Q: What surface of the target does this antibody Fv cover?

A: It covers a largely helical face of a YbaB/EbfC DNA-binding family protein from Micromonosporaceae, along with a neighboring strand and loop and the C-terminal tail. All structures and binding effects here are computed, and none has been tested experimentally.

Q: The target sequence is: MWSDEAALDAAARRLDDWEAGFADRAQRARSLAARMRKLTGTAQSPDRSITATVDSSGRLLDLRLDESTRQHSAAQTARQVLATTRAAHADLLRQVTDATRDTLGDDPAGQAVIDAYRPGPGGTGA

The starting antibody is: VH: QVQLQQSGPELVRPGVSVKISCKGSGYTFKDYYMHWVKQSHAESLEWIGVIIPYNGKTNYNQKFKDKATMTVDISSSTAYLELARLTSEDSAIYYCARKGDDNFALAYWGQGTLVTVSS VL: DIVMTQTPKFLLVSAGDKVTITCKASQSINIYLTWYQQKPGQSPKLLIYYSYIRYTGVPDRFTGSGYGTDFTFTISTVQAEDLAVYFCQQYYSWRLTFGGGTKVEIK

A model of the two together, with the target as the first chain:
Amino acid sequence: MWSDEAALDAAARRLDDWEAGFADRAQRARSLAARMRKLTGTAQSPDRSITATVDSSGRLLDLRLDESTRQHSAAQTARQVLATTRAAHADLLRQVTDATRDTLGDDPAGQAVIDAYRPGPGGTGA
Amino acid sequence: QVQLQQSGPELVRPGVSVKISCKGSGYTFKDYYMHWVKQSHAESLEWIGVIIPYNGKTNYNQKFKDKATMTVDISSSTAYLELARLTSEDSAIYYCARKGDDNFALAYWGQGTLVTVSS
Amino acid sequence: DIVMTQTPKFLLVSAGDKVTITCKASQSINIYLTWYQQKPGQSPKLLIYYSYIRYTGVPDRFTGSGYGTDFTFTISTVQAEDLAVYFCQQYYSWRLTFGGGTKVEIK
């Protein structure tokens, strides 16, 4: 028959399980943060004349232009650089999404992380 | 503000040629590529090719290389698609389209030009 | 050329249903996939580019996902105004190719 001591022992085990679960989630969160700091996004224009690389915060790390870009107006080259950089941010978001889902699964906190990396609307809108 | 205005519908007999126009406004015409797309029916889109207005250079889908000729007139901000030796297989809606400002997707489309080839 | 295989070809759904459309590329196209909507009598309209980025003014019920060869487009809660043909299109290559289209009808 159960006694008050058995009920207290069961409650203590549940508390210990909760503490272990929090520690595990904390370790997964630290692991995710470390993975995310190492990520870079990279993209090329369709003709491969432009390559852009962004760091984990979305800052431009590298931009390579082939001499073939001189066959276009400066304004067109500038638009292609912007488009390629936006593609690099999209590649970063894909990697963040994969890493977050691998680490946190369907947890609502994971979706919040993904949403924080989502770029604003593109195209002609501001 | 960006607008691509195409010429009106064409009803023609087999064997003739037709020239479709696409006037671009609301942007600097020479600074953006112009694409042409064929729609044979509601569920069939085919890329014809692209022209660079800045220098007139073209790249064609091989399927359309002997059918289509793309040109531009920068002074009138107008792109042209000429279709030669028309057959019933050329009956379609033809679109001009331009890429977006900060992406490579076709963000701006003309209203389409219906070409009907009938015997 | 990169072949885009789009399925299904036709969907008949009720307002409020979830719509799912897939495109499969014959080779990897990374994230370089676009989704268009074409309503009856209209030109195609850009909905999603780079696989999952919504174009300006596109409602958030429209989403895209995928990388490499397998891509998915979803309308979470379809509305009567969403009656259209939907197309995927790759721009990994400058030689653009389109999926075969999916006609969505609302009963």

Numbering runs sequentially along each chain, and residues belong to the target unless marked heavy or light. What does heavy Y32F do in the first round?

A: It is predicted to be helpful and enters the parent sequence, the best design so far. Heavy Tyr32 lies against Arg79 and hydrogen-bonds to it, while phenylalanine keeps only the packing. Light Tyr49 and light Thr56 also lose contacts with Gly122, so the contacts don't explain the gain.

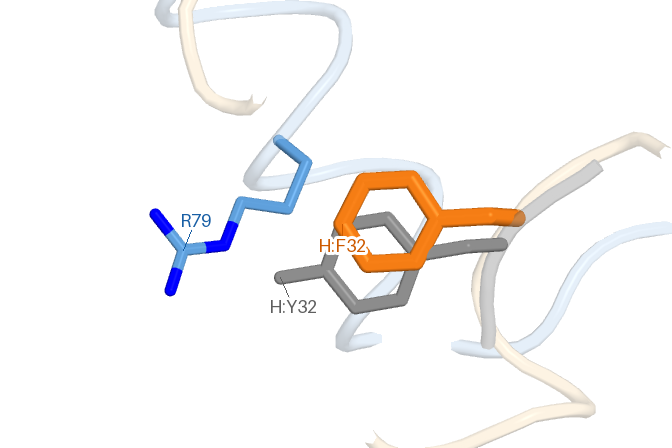
Heavy Y32F beside Arg79, with the old side chain gray, the new one orange and target residues blue. Dashes in these pictures mark polar contacts in a single prediction; the text counts only contacts that most of the models share.

Q: What about heavy Y33F with heavy K57R?

A: The pair is predicted to be harmless but no improvement, so the parent sequence stays. Heavy Phe33 still rests against His72 and Gln76 but cannot hydrogen-bond to His72. Heavy Arg57 packs and hydrogen-bonds with Gln71, which the lysine only grazes. The loss and gain may cancel.

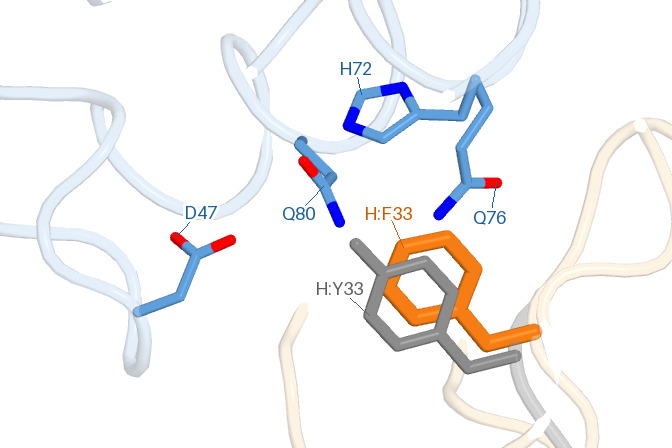
Heavy Y33F with Asp47, His72, Gln76 and Gln80.

Q: And light Y92V together with light W94Y?

A: This design is expected to be a stronger binder, and both changes carry forward. Light Val92 gives up the tyrosine's packing and backbone hydrogen bond with Arg48. Light Tyr94 settles against Asp47, whereas the tryptophan only brushes Pro46. The fit to this target loop may improve, but neither change can be credited alone.

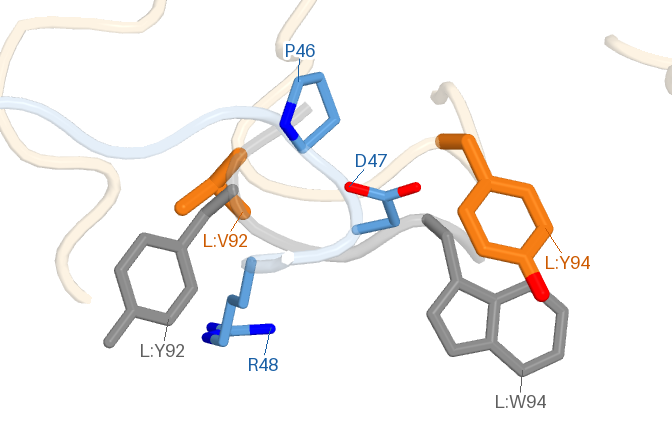
Light Y92V and W94Y with Pro46, Asp47 and Arg48.

Q: How does light N30R fare?

A: Predicted binding is about the same, and the change is dropped. Light Asn30 hardly reaches Asp91, while the longer, positive arginine forms a salt bridge with it and hydrogen-bonds to the Thr42 backbone. The cost of ordering and desolvating arginine may offset those bonds.

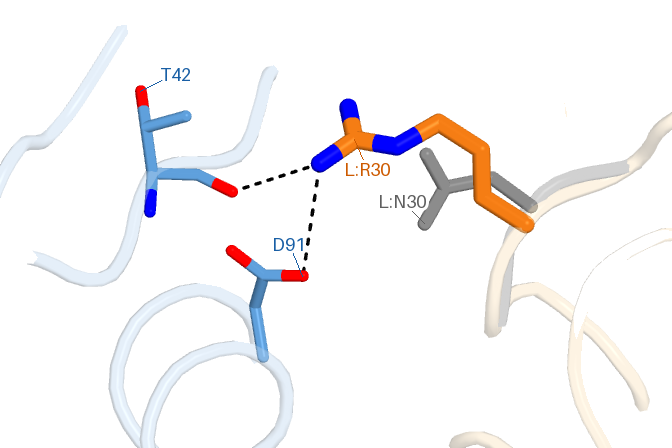
Light N30R with Thr42 and Asp91.

Q: What happens with heavy D102T?

A: It is predicted to be harmful, so the aspartate stays. Heavy Asp102 sits against Arg86 in a salt bridge, whereas neutral threonine only skims Leu82, Ala83 and Arg86. Losing the charge pairing is the likely cost.

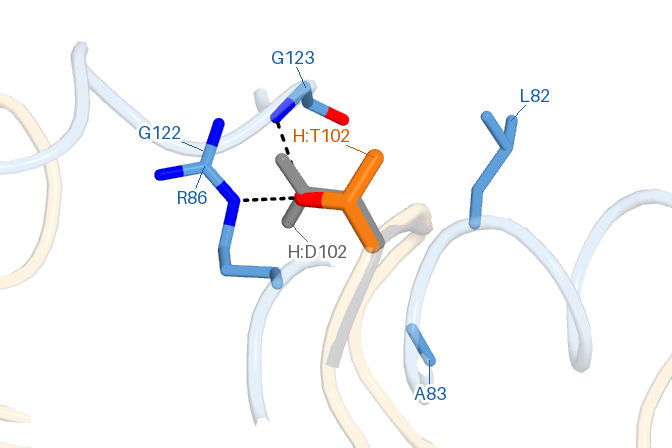
Heavy D102T with Leu82, Ala83, Arg86, Gly122 and Gly123.

Q: What about a round combining heavy D102E and light V92F?

A: A weaker binder is expected, and neither change is kept. Heavy Glu102 preserves the Arg86 salt bridge, and light Phe92 regains packing and a backbone hydrogen bond with Arg48. However, the light chain loses packing at Ala90, Asp91 and Arg94, which may outweigh that gain. This round cannot separate the two changes.

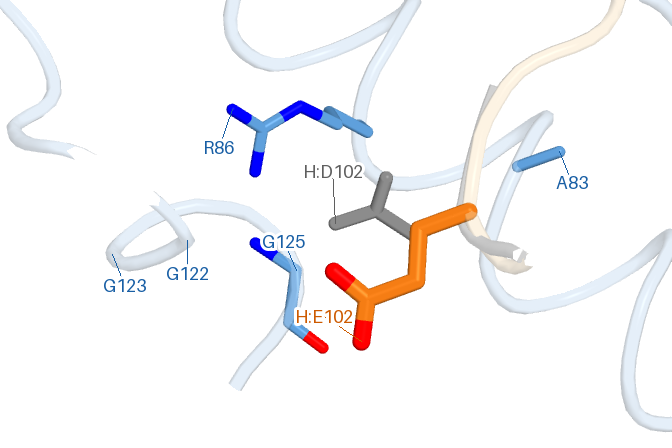
Heavy D102E with Ala83, Arg86, Gly122, Gly123 and Gly125.

Q: And heavy F104A?

A: That change is predicted to be very harmful and is discarded. Heavy Phe104 nestles among Ser45, Pro46, Gln80, Ala83 and Thr84, bridging loop and helix. With alanine, the antibody cannot be placed reliably, so its contacts are unknown. A methyl group probably cannot fill the space the ring leaves.

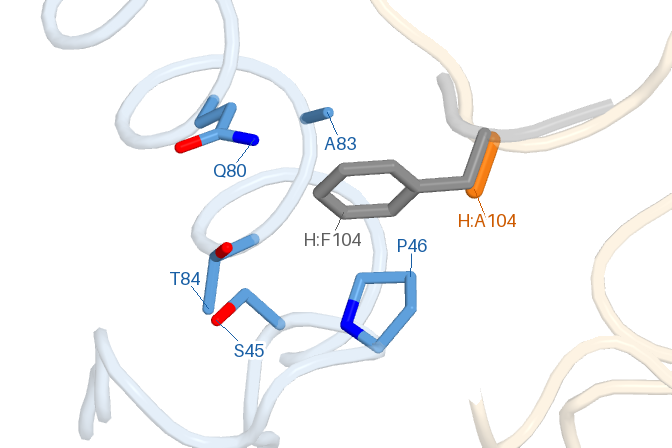
Heavy F104A with Ser45, Pro46, Gln80, Ala83 and Thr84.

Q: What does heavy D31N do?

A: The result is expected to be a much weaker binder, so the parent sequence stands. Heavy Asn31 keeps the aspartate's hydrogen bond to Ser73 but leans on Ala75 instead of Gln76. Elsewhere, light Tyr52 loses its Ala90 packing and its bonds to the Ala90 and Arg94 backbones. The negative charge may matter, though the local contacts don't explain so large a drop.

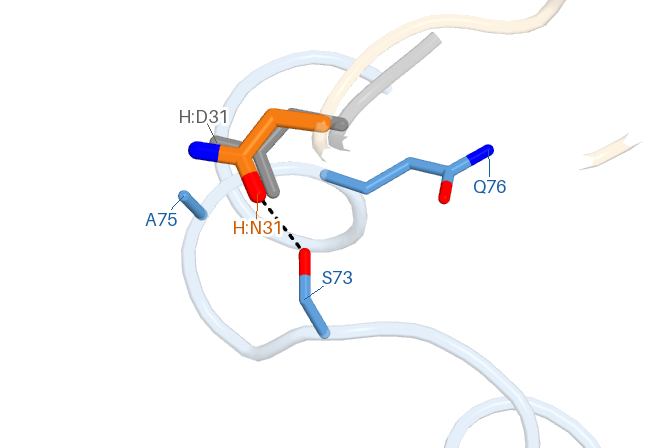
Heavy D31N with Ser73, Ala75 and Gln76.

Q: How about light Y50W plus light Y52F?

A: Together they are predicted to be helpful, and both join the parent sequence. Light Trp50 trades a hydrogen bond to the Ala83 backbone for packing there, and still covers Arg86, Ala87 and Ala90. Light Phe52 loses the hydroxyl's bonds to the target backbone but stays against Ala90, Leu93 and Arg94. Heavy Asn55 and heavy Asp102 gain hydrogen bonds with Gln71 and Arg86, respectively. This alanine-rich stretch of helix plausibly suits nonpolar rings, though each change's share is unknown.

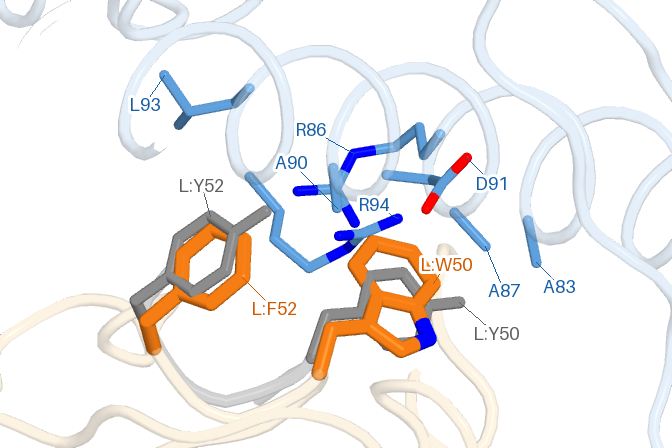
Light Y50W and Y52F with Ala83, Arg86, Ala87, Ala90, Leu93 and Arg94.

Q: What does heavy D102E do by itself?

A: It is predicted to be harmless, without benefit, and is not adopted. The longer acid retains the salt bridge and packing with Arg86, although its backbone bond to that residue disappears, as do light Tyr49's contacts there. Charge seems to matter more than length. That points toward light V92F as the problem in the earlier pair, though the parent sequence now differs.

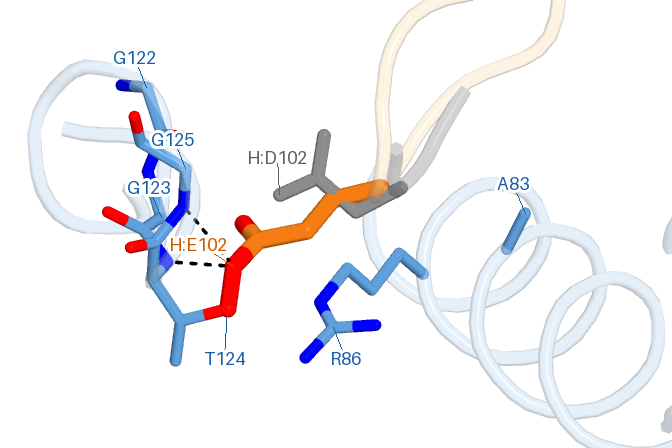
Heavy D102E with Ala83, Arg86 and Gly122 through Gly125.

Q: And light I31V?

A: A far weaker binder is expected, so isoleucine remains. Light Ile31 presses against Ala90, while the valine design gives no trustworthy arrangement to compare. Isoleucine's extra carbon may be needed for a snug fit against the helix, but that is uncertain.

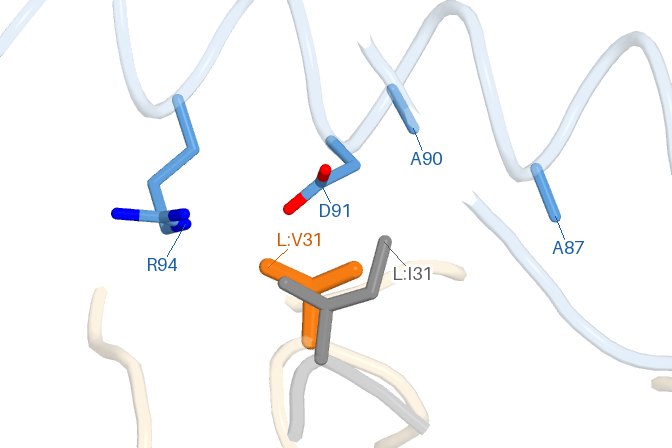
Light I31V with Ala87, Ala90, Asp91 and Arg94.

Q: What comes of heavy Y33D?

A: This change is predicted to be helpful and is kept. Heavy Tyr33 packs against His72 and Gln76 and hydrogen-bonds to Asp47 and His72, whereas aspartate hydrogen-bonds to His72 and Gln76. Heavy Ile52 now meets Gln71 and His72, and heavy Phe104 exchanges Gln80 for Thr84. A short hydrogen-bond acceptor may suit this polar patch and let its neighbors settle closer.

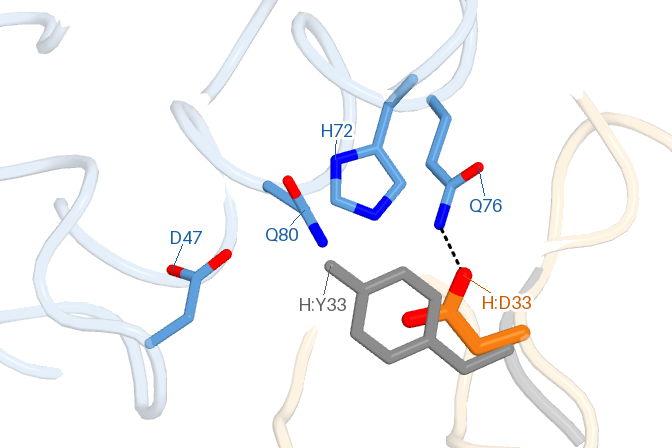
Heavy Y33D with Asp47, His72, Gln76 and Gln80.

Q: What about heavy N103D with light I31L?

A: The combination is predicted to be strongly harmful and is set aside. Heavy Asn103 only grazes Ala83 and Arg86, while aspartate packs and hydrogen-bonds with Gln80. Light Leu31 keeps Ala90 but loses Asp91. Packing also lapses between heavy Asp102 and Arg86, light Trp50 and Ala90, and light Phe52 and Arg94. Either change could be loosening the hold on the helix.

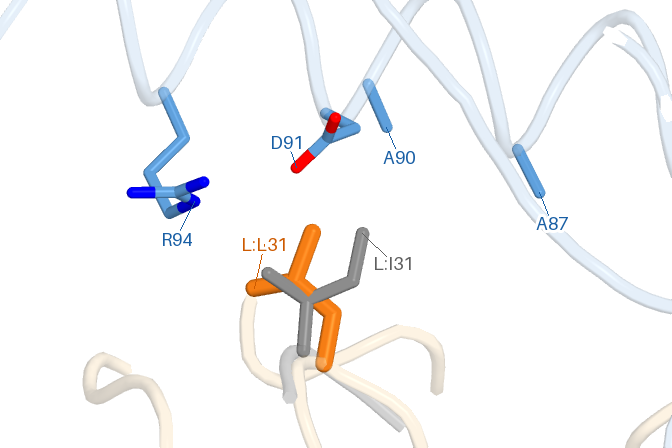
Light I31L with Ala87, Ala90, Asp91 and Arg94.

Q: And heavy Y54L?

A: Binding is expected to be essentially unchanged, and the parent sequence is retained. Leucine covers His72 and Ser73 as the tyrosine does, though heavy Ile52 slips off Gln71. An aromatic ring seems unnecessary here.

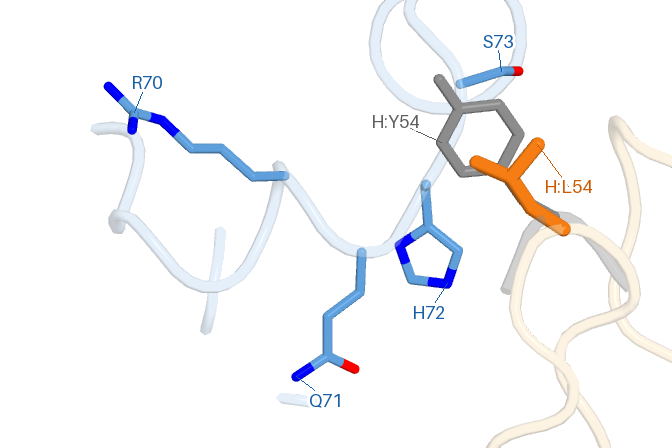
Heavy Y54L with Arg70, Gln71, His72 and Ser73.

Q: Which design is best overall?

A: It carries heavy Y32F and Y33D with light Y50W, Y52F, Y92V and W94Y. It is expected to be a much stronger binder than the start, and its interface is modeled with confidence.

Its sequence is: VH: QVQLQQSGPELVRPGVSVKISCKGSGYTFKDFDMHWVKQSHAESLEWIGVIIPYNGKTNYNQKFKDKATMTVDISSSTAYLELARLTSEDSAIYYCARKGDDNFALAYWGQGTLVTVSS VL: DIVMTQTPKFLLVSAGDKVTITCKASQSINIYLTWYQQKPGQSPKLLIYWSFIRYTGVPDRFTGSGYGTDFTFTISTVQAEDLAVYFCQQYVSYRLTFGGGTKVEIK

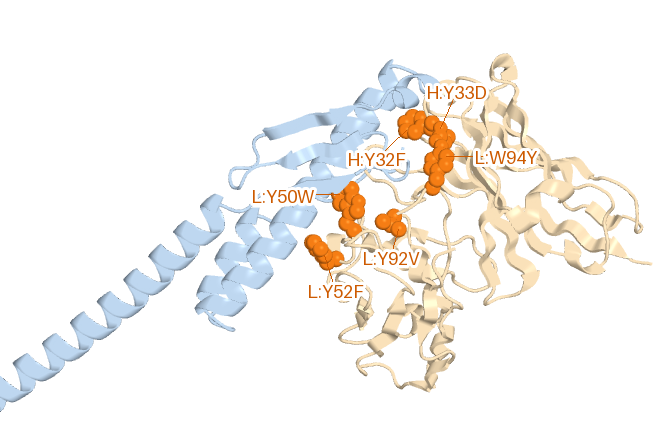
The final complex, with the target pale blue, the antibody pale orange and side chains that differ from the start as orange spheres.

Q: So what does this target want from a binder?

A: The predictions favor nonpolar packing along the helix: heavy Phe104 between Pro46 and Ala83, and light Ile31 with the light Trp50 and Phe52 pair around Ala90. They favor acids at heavy 102 for Arg86, heavy 31 near Ser73, and heavy 33 for His72 and Gln76. Heavy Phe32 suits Arg79, and light Val92 with light Tyr94 suits the loop around Asp47.

They argue against shrinking heavy Phe104 or light Ile31, neutralizing heavy Asp31 or heavy Asp102, and adding polar contacts at the expense of packing on the helix.